# A helical minibinder against a PTS EIIB domain

A tryptophan marked one side of the binding site on our target, a PTS EIIB type-3 domain-containing protein, and all three contacting helices of the starting binder met it. Across the site, a glycine-containing loop ran into the start of a helix.

The target: MLFYKYQLSTGDAIMKNVLLVCGQGISSQLFLGEAKRTAETQRVPLHFSATSLMEVTPELLAEQDLVLLAPQVAYQAKMRAKIGDQVQTAPIPNDIYGWLNSQALVKYACHQLNFAPAAVTVAY

The starting binder: SSKELEKFAAELKKALENKDFERAFELIKNFIKKYKNDLEIMRKHFEVVGKLFKEQAKKDPEYAEELLEISDVQYEQYEKTLKKLKQ

Structure prediction before any mutation:
Amino acid sequence: MLFYKYQLSTGDAIMKNVLLVCGQGISSQLFLGEAKRTAETQRVPLHFSATSLMEVTPELLAEQDLVLLAPQVAYQAKMRAKIGDQVQTAPIPNDIYGWLNSQALVKYACHQLNFAPAAVTVAY
Amino acid sequence: SSKELEKFAAELKKALENKDFERAFELIKNFIKKYKNDLEIMRKHFEVVGKLFKEQAKKDPEYAEELLEISDVQYEQYEKTLKKLKQ
Repeated sequence: MLFYKYQLSTGDAIMKNVLLVCGQGISSQLFLGEAKRTAETQRVPLHFSATSLMEVTPELLAEQDLVLLAPQVAYQAKMRAKIGDQVQTAPIPNDIYGWLNSQALVKYACHQLNFAPAAVTVAY
Repeated sequence: SSKELEKFAAELKKALENKDFERAFELIKNFIKKYKNDLEIMRKHFEVVGKLFKEQAKKDPEYAEELLEISDVQYEQYEKTLKKLKQ
């Protein structure tokens, strides 16, 4: 199908919750605003939120469909353990993180959730 | 562009001192967007970011680890990009 699954393209698609987790709240702020704007502009059904490792709770994690981790959180065993494995979790790729590429972050989130970003659908 | 880098450095320093990380993000991202194809300017950009993040890390121990990680990952990715282009 050229232009999408109905859930992605119809506007009544089920929103997927994506949580950005960083150590102290810096990295999540670096991405959050533009990731939200990109998702809105491209009509991608993603709700982005952000927290720090100090503020993250099991209840917040349980609300998420995807958790994206800053490299510090993803690759240090003690920090990674605080996230657990109850929710689909992935590191933010270092090339996206290092170049602060919020558009690539949204595409990455879509890939992790197994749907196409709006930018690959029919241009209307 | 040397003057644009100096202006960038002053604005970034001020944003970091105010803990205005959203403003710091916009400054860094906009500079990258404008100059990403000029590798010498981008080298200087990441050196400035790293210097200022390290200086701020000394002032703000609570943010130090994350500030240093951001600067280290940015420089590492710049180096990987430079290495690819030289091949």

Every structure and effect here came from computation, so each is a plausible prediction that no experiment has checked. Each round made swaps in the running best. Swapped residues always belong to the binder, and the residues they touched to the target.

## Around the tryptophan

Round 1 swapped phenylalanine 46 to serine and glutamate 65 to phenylalanine. The first had rested on Trp99, and the second had hydrogen-bonded to Gln72. Predicted affinity decreased sharply, and no reliable pose emerged, perhaps because both an aromatic contact and a polar partner were gone.

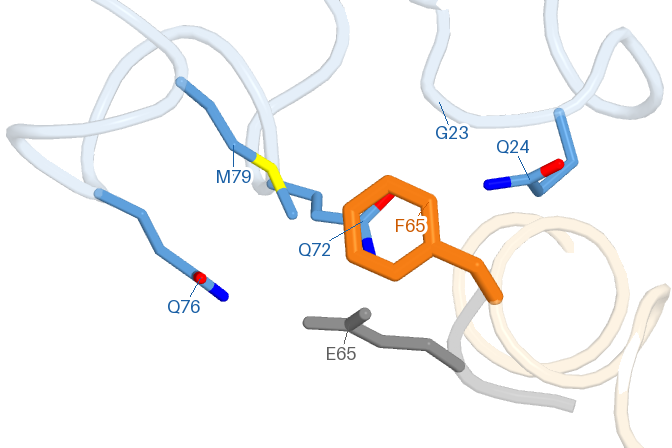
Glutamate 65 to phenylalanine, overlaid on the earlier pose near target Gln72 and Gln76, with the old side chain gray, the new orange and the target blue. Throughout, dashed lines are the polar contacts of just the one model drawn; the discussion ignores those that don't recur across predictions.

Round 2 changed phenylalanine 21 to methionine, isoleucine 70 to asparagine and valine 73 to tyrosine. Between them, the originals had covered Ile26, Leu30, Asn94 and Tyr97. The design ranked far worse and could not be placed confidently. Polar asparagine may have suited that greasy patch poorly.

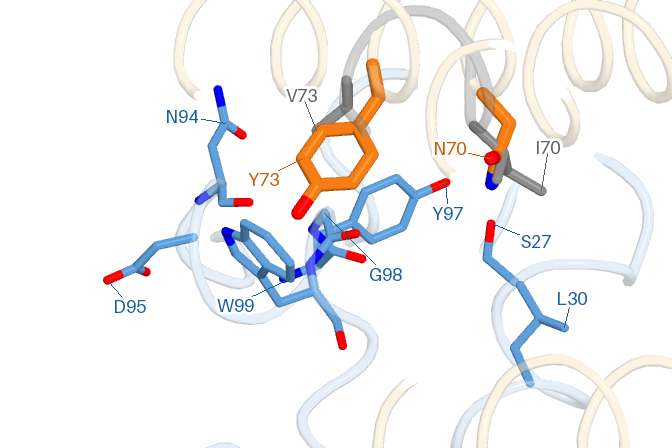
Valine 73 to tyrosine and isoleucine 70 to asparagine, overlaid on the earlier pose near target Leu30 and Tyr97.

In round 3, the swaps were phenylalanine 25 to threonine, lysine 29 to asparagine and glutamine 77 to arginine. The ring had touched Leu30, Phe31 and Leu100, the lysine had salt-bridged Glu34, and the glutamine had lain along Asn94, Asp95, Gly98 and Trp99. Predicted affinity decreased steeply, with no dependable pose to show why.

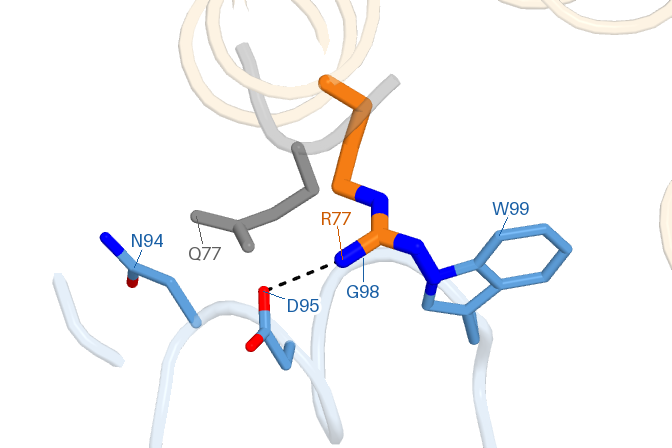
Glutamine 77 to arginine beside target Asp95 and Trp99.

Round 4 repeated glutamine 77 to arginine, adding isoleucine 32 to tryptophan at a Trp99 contact and glutamate 65 to aspartate at the Gln72 hydrogen bond. It ranked far worse, its placement uncertain. Two larger side chains might have crowded the target's tryptophan.

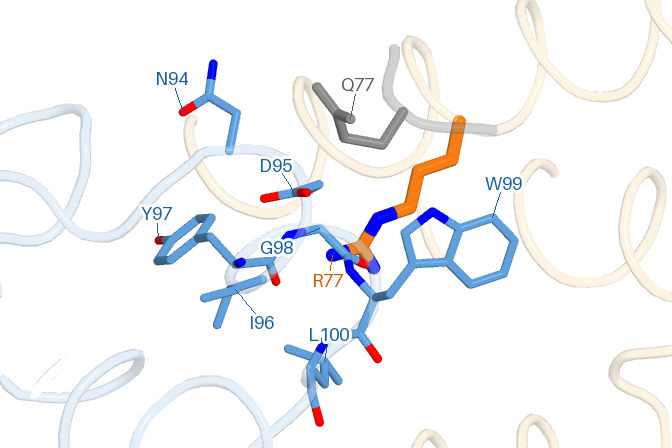
Glutamine 77 to arginine, overlaid on the earlier pose near target Asn94 and Trp99.

## The leucine patch and the glycine loop

Round 5 took phenylalanine 25 to valine and phenylalanine 46 to alanine, removing rings from the target's Leu30–Leu100 patch and Trp99. Predicted affinity decreased and the pose became unreliable, plausibly because less nonpolar surface was buried.

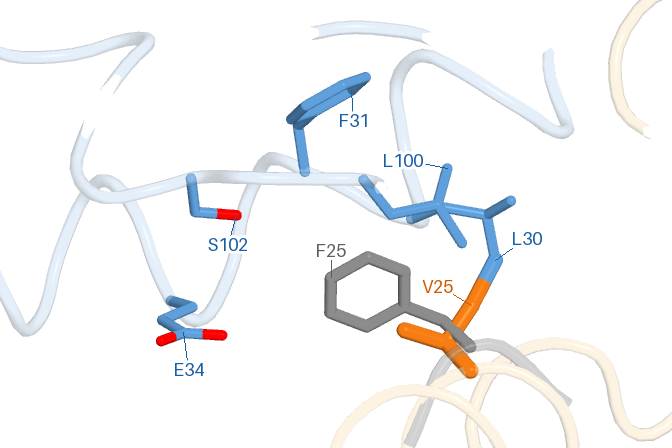
Phenylalanine 25 to valine near target Leu30, Phe31 and Leu100.

Phenylalanine 25 to valine returned in round 6, with lysine 29 to methionine and glutamate 65 to serine, replacing the partners of Glu34 and Gln72. This ranked worse. Valine reached only Leu30, methionine met Leu100 without a salt bridge, and serine still bonded to Gln72. Binder Ile28 also lost Leu100, so thinner packing may have contributed.

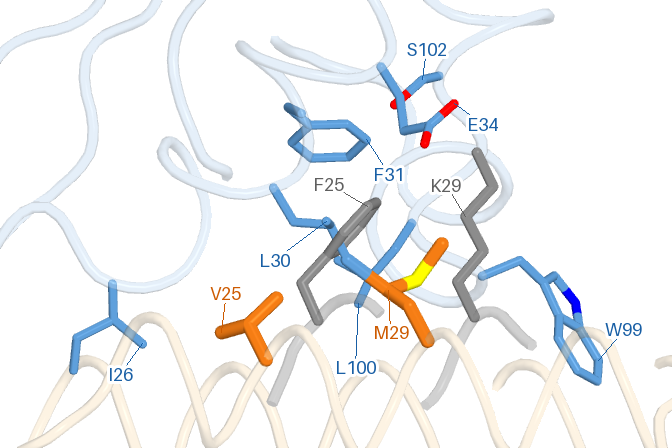
Phenylalanine 25 to valine and lysine 29 to methionine near target Leu30, Glu34 and Leu100.

Round 7 paired phenylalanine 25 to tyrosine, on the leucine patch, with glutamate 66 to asparagine. That glutamate had hydrogen-bonded to the backbone of Gln24, Gly25, Ile26 and Ser27, and to the Ser27 side chain. The design ranked far worse, without a trustworthy pose. Backbone NH groups at the start of a helix welcome a negative charge, which short, neutral asparagine probably could not replace.

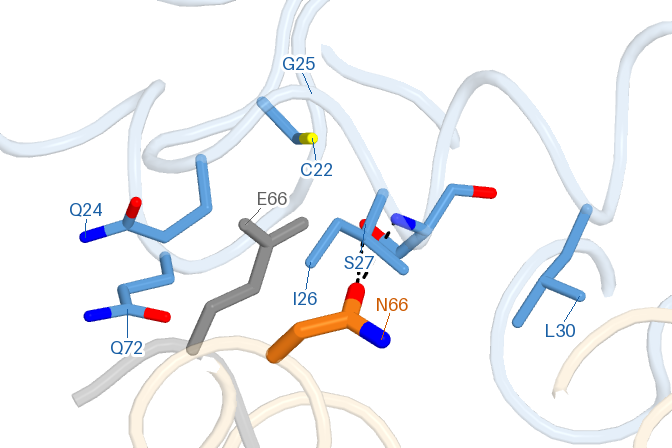
Glutamate 66 to asparagine beside target Gln24 through Ser27.

Round 8 tried phenylalanine 25 to asparagine, glutamate 66 to glutamine and glutamine 77 to serine, at the leucine patch, glycine loop and Trp99 respectively. Predicted affinity decreased greatly, leaving the pose unresolved. Glutamine preserved glutamate's length, hinting that charge mattered, though the other swaps could have been responsible.

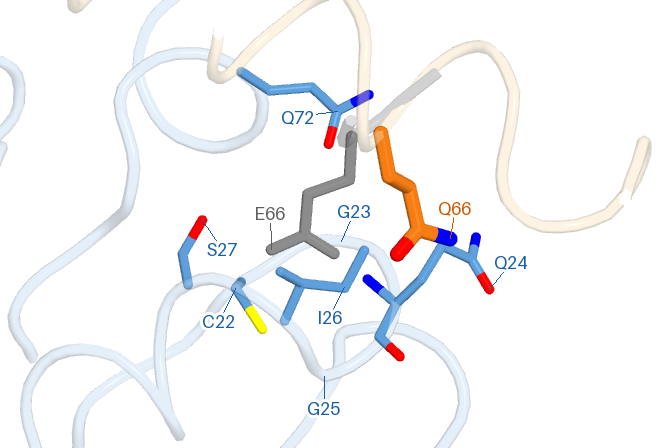
Glutamate 66 to glutamine, overlaid on the earlier pose near target Gly25 and Ser27.

Round 9 revisited the patch and loop with phenylalanine 25 to alanine and glutamate 66 to isoleucine, plus glutamate 69 to aspartate, where the original touched Pro71 and bonded to the Gln72 backbone. It ranked far worse and found no convincing placement. Isoleucine's inability to accept side-chain hydrogen bonds was one likely cost.

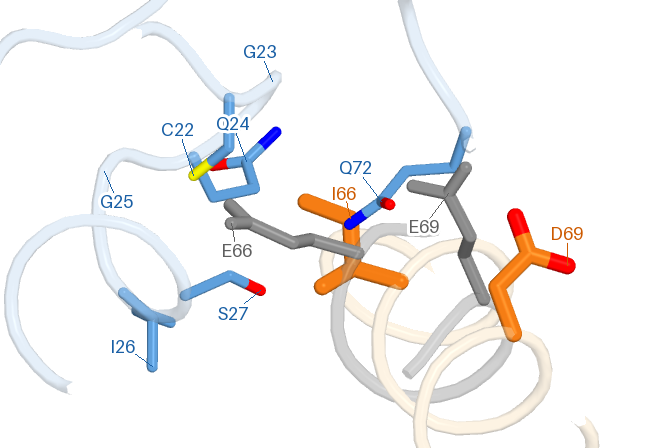
Glutamate 66 to isoleucine and glutamate 69 to aspartate near target Ser27 and Gln72.

## The nonpolar middle and its borders

Round 10 changed phenylalanine 25 to methionine on the leucine patch, phenylalanine 46 to valine against Trp99, and valine 73 to methionine against Asn94 and Tyr97. Predicted affinity decreased, and the pose was doubtful. All three stayed nonpolar, suggesting that shape counted too.

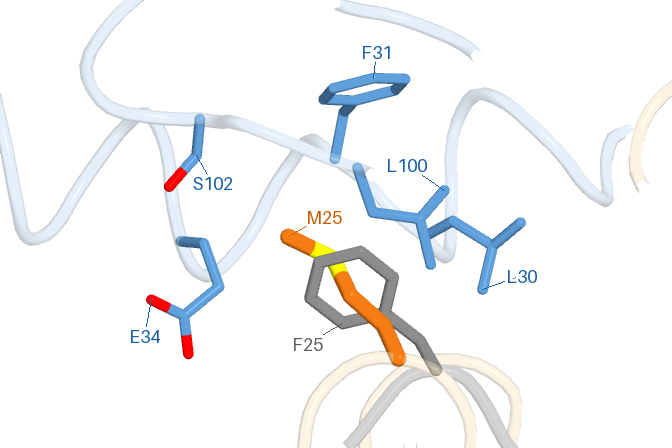
Phenylalanine 25 to methionine near target Leu30 and Leu100.

Round 11 swapped glutamate 69 to lysine, isoleucine 70 to valine and valine 73 to phenylalanine, along a helix face that had touched Gln72, Ile26 and Tyr97, among others. It ranked far worse, with no clear docking. Charge reversal or redistributed bulk could each have spoiled the fit.

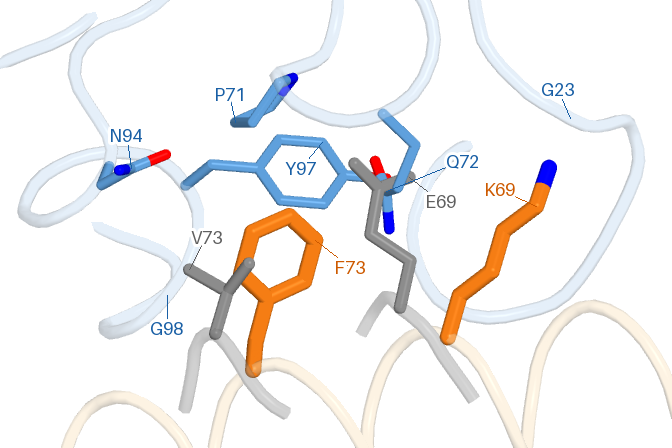
Valine 73 to phenylalanine and glutamate 69 to lysine near target Pro71, Gln72 and Tyr97.

In round 12, lysine 29 to histidine and isoleucine 32 to alanine replaced partners of Glu34 and Trp99. Predicted affinity decreased. The pose was unreliable, so reduced cover on the tryptophan was only a possible explanation.

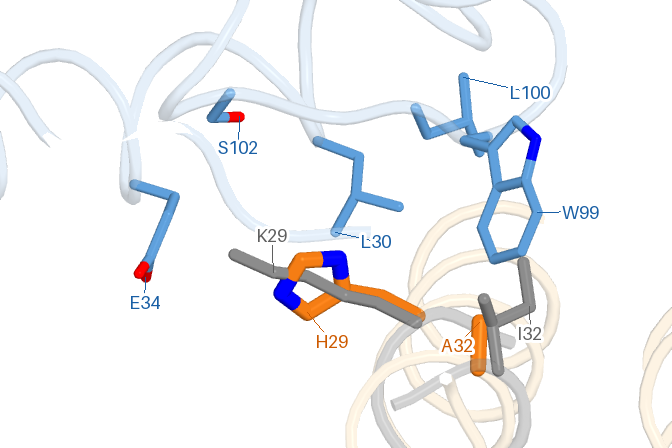
Lysine 29 to histidine and isoleucine 32 to alanine near target Glu34 and Trp99.

Round 13 combined tyrosine 63 to tryptophan, leucine 67 to valine and glutamine 74 to histidine. Tyrosine had touched Gln24 and Ile26, leucine had touched Ile26, and glutamine had bonded to the Gly98 backbone. The variant ranked far worse and lacked a credible pose, possibly from disturbed packing around target Ile26.

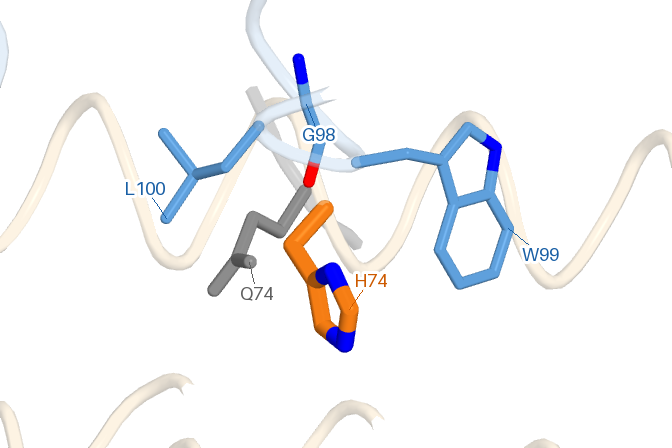
Glutamine 74 to histidine beside target Gly98 and Trp99.

Round 14, still working from the starting design, changed isoleucine 28 to alanine at a Leu100 contact and tyrosine 63 to histidine against Gln24 and Ile26. Predicted affinity increased greatly, making this the running best. Histidine kept both contacts, while alanine only grazed Leu100 and binder Ile32 now reached it. Smaller side chains may have let the binder settle, but neither swap was tested alone.

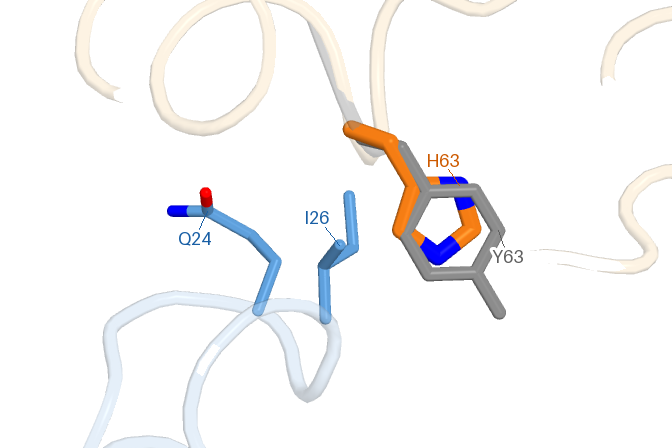
Tyrosine 63 to histidine against target Gln24 and Ile26.

Round 15 tried phenylalanine 21 to tyrosine and isoleucine 70 to tyrosine. Both originals touched Ile26, the isoleucine also meeting Ser27 and Tyr97. Predicted affinity was essentially unchanged, and neither swap was kept. Binder Tyr21 held Ile26, while Tyr70 lay on Tyr97 and Leu100. Contacts gained elsewhere may have offset packing lost by binder Gln74 and Gln77.

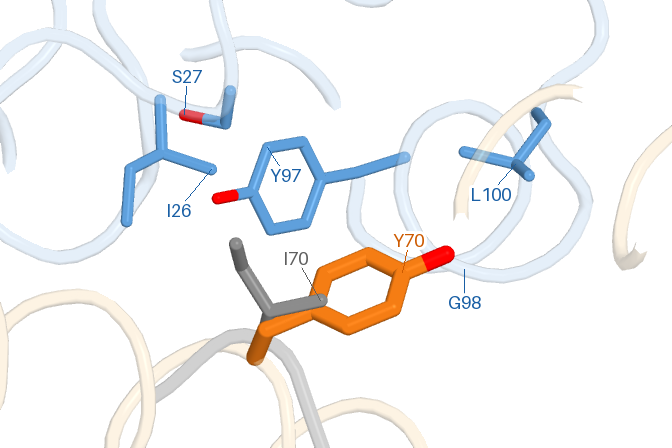
Isoleucine 70 to tyrosine near target Ile26, Tyr97 and Leu100.

## The charged rim and the tryptophan's flank

Round 16 swapped lysine 29 to asparagine, glutamine 74 to phenylalanine and threonine 81 to leucine. Lysine had paired with Glu34 and touched Leu100, glutamine had bonded to Gly98, and threonine had just brushed Trp99. The design ranked better and became the running best. Phenylalanine lay over Gly98, and both the leucine and binder Met42 reached Trp99, while asparagine made little contact. Added nonpolar packing apparently outweighed the lost salt bridge and hydrogen bond.

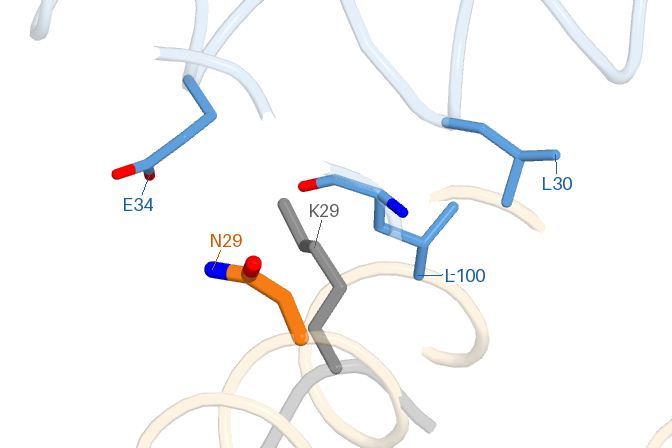
Lysine 29 to asparagine near target Glu34 and Leu100.

Round 17 made three swaps: phenylalanine 46 to tyrosine, glutamate 76 to aspartate and glutamine 77 to glutamate. The ring had covered Gly98 and Trp99, and both others had hydrogen-bonded to Asn94, the glutamine also to Asp95 and Trp99. Predicted affinity decreased sharply, with no secure pose. The new negative charge may have repelled target Asp95.

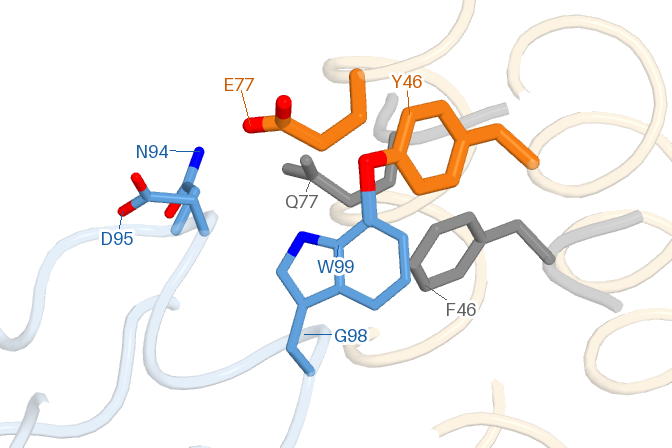
Glutamine 77 to glutamate and phenylalanine 46 to tyrosine near target Asp95 and Trp99.

Round 18 changed phenylalanine 25 to isoleucine, at the leucine patch and Glu34, and phenylalanine 46 to glutamine, at Gly98 and Trp99. It ranked far worse and could not be reliably positioned. Losing the ring on Trp99 was again a plausible cause.

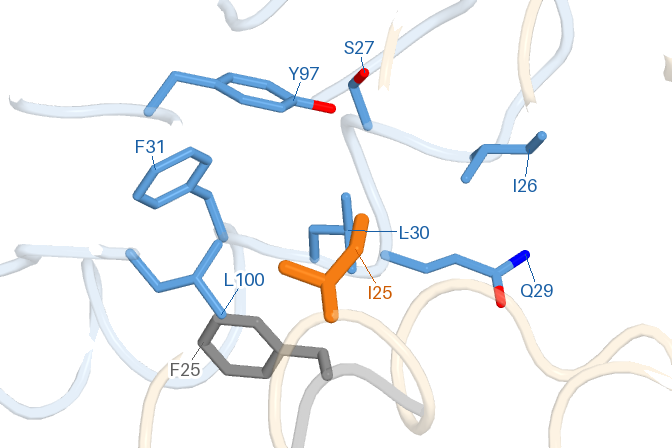
Phenylalanine 25 to isoleucine, overlaid on the earlier pose near target Leu30 and Phe31.

Round 19 swapped phenylalanine 21 to tyrosine, phenylalanine 25 to lysine and asparagine 29 to isoleucine. The first ring had touched Ile26 and Gln29, the second the leucine patch and Glu34, while asparagine scarcely reached Glu34 and Leu100. Predicted affinity increased, and all three were kept. Tyrosine retained both contacts. Lysine lay on Leu30 and salt-bridged Glu34, despite target Arg37 nearby, and isoleucine pressed against Glu34 and Leu100. Together, those two may have replaced the ring's packing while restoring a charge pair.

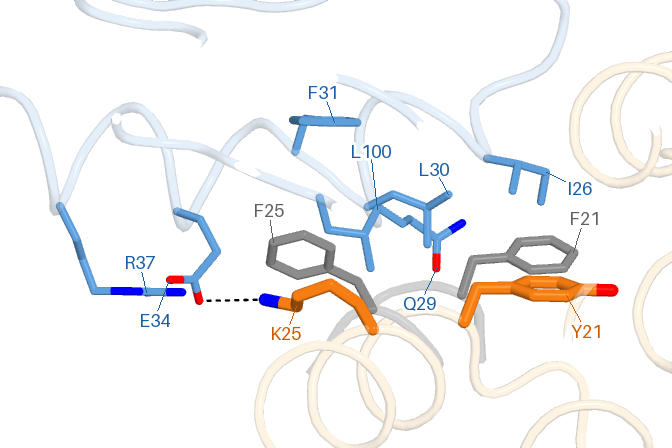
Phenylalanine 25 to lysine and phenylalanine 21 to tyrosine near target Ile26, Leu30, Glu34 and Arg37.

## The whole interface

The best design overall came from round 19, building on rounds 14 and 16. It ranked far better than the start, with a confidently predicted interface.

Its sequence: SSKELEKFAAELKKALENKDYERAKELAINFIKKYKNDLEIMRKHFEVVGKLFKEQAKKDPEHAEELLEISDVFYEQYEKLLKKLKQ

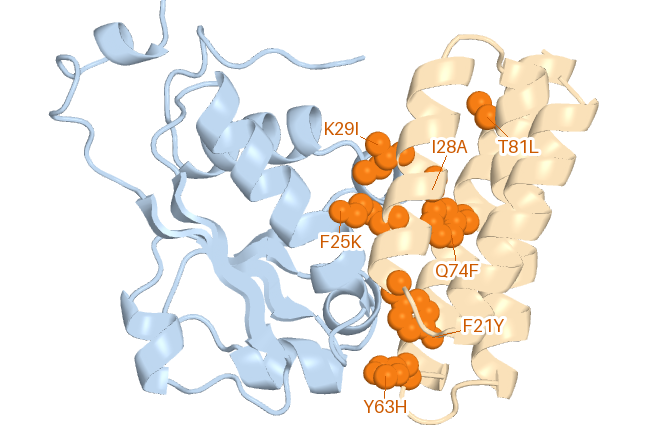
The final complex, with the target pale blue, the binder pale orange and side chains differing from the start as orange spheres.

What did this target want? The predictions favored binder Glu66 against the backbone of the target's glycine loop, Phe46 on Trp99, and neutral Gln77 beside Asp95. Every variant replacing one of these ranked worse, although always alongside other swaps. Between those sites, they favored nonpolar Leu67, Ile70 and Val73 over target Ile26, Leu30 and Tyr97, with tyrosine tolerated at 70 in one pairing.

At the edges, the predictions favored combinations in the binder: small Ala28 with His63, Phe74 over target Gly98 amid added nonpolar packing, and Lys25 with Ile29 to serve both Glu34 and the leucine patch. They argued against removing the loop's acidic partner, placing a charge at binder position 77, stripping cover from target Trp99, or giving up binder Phe25 without replacing its contacts.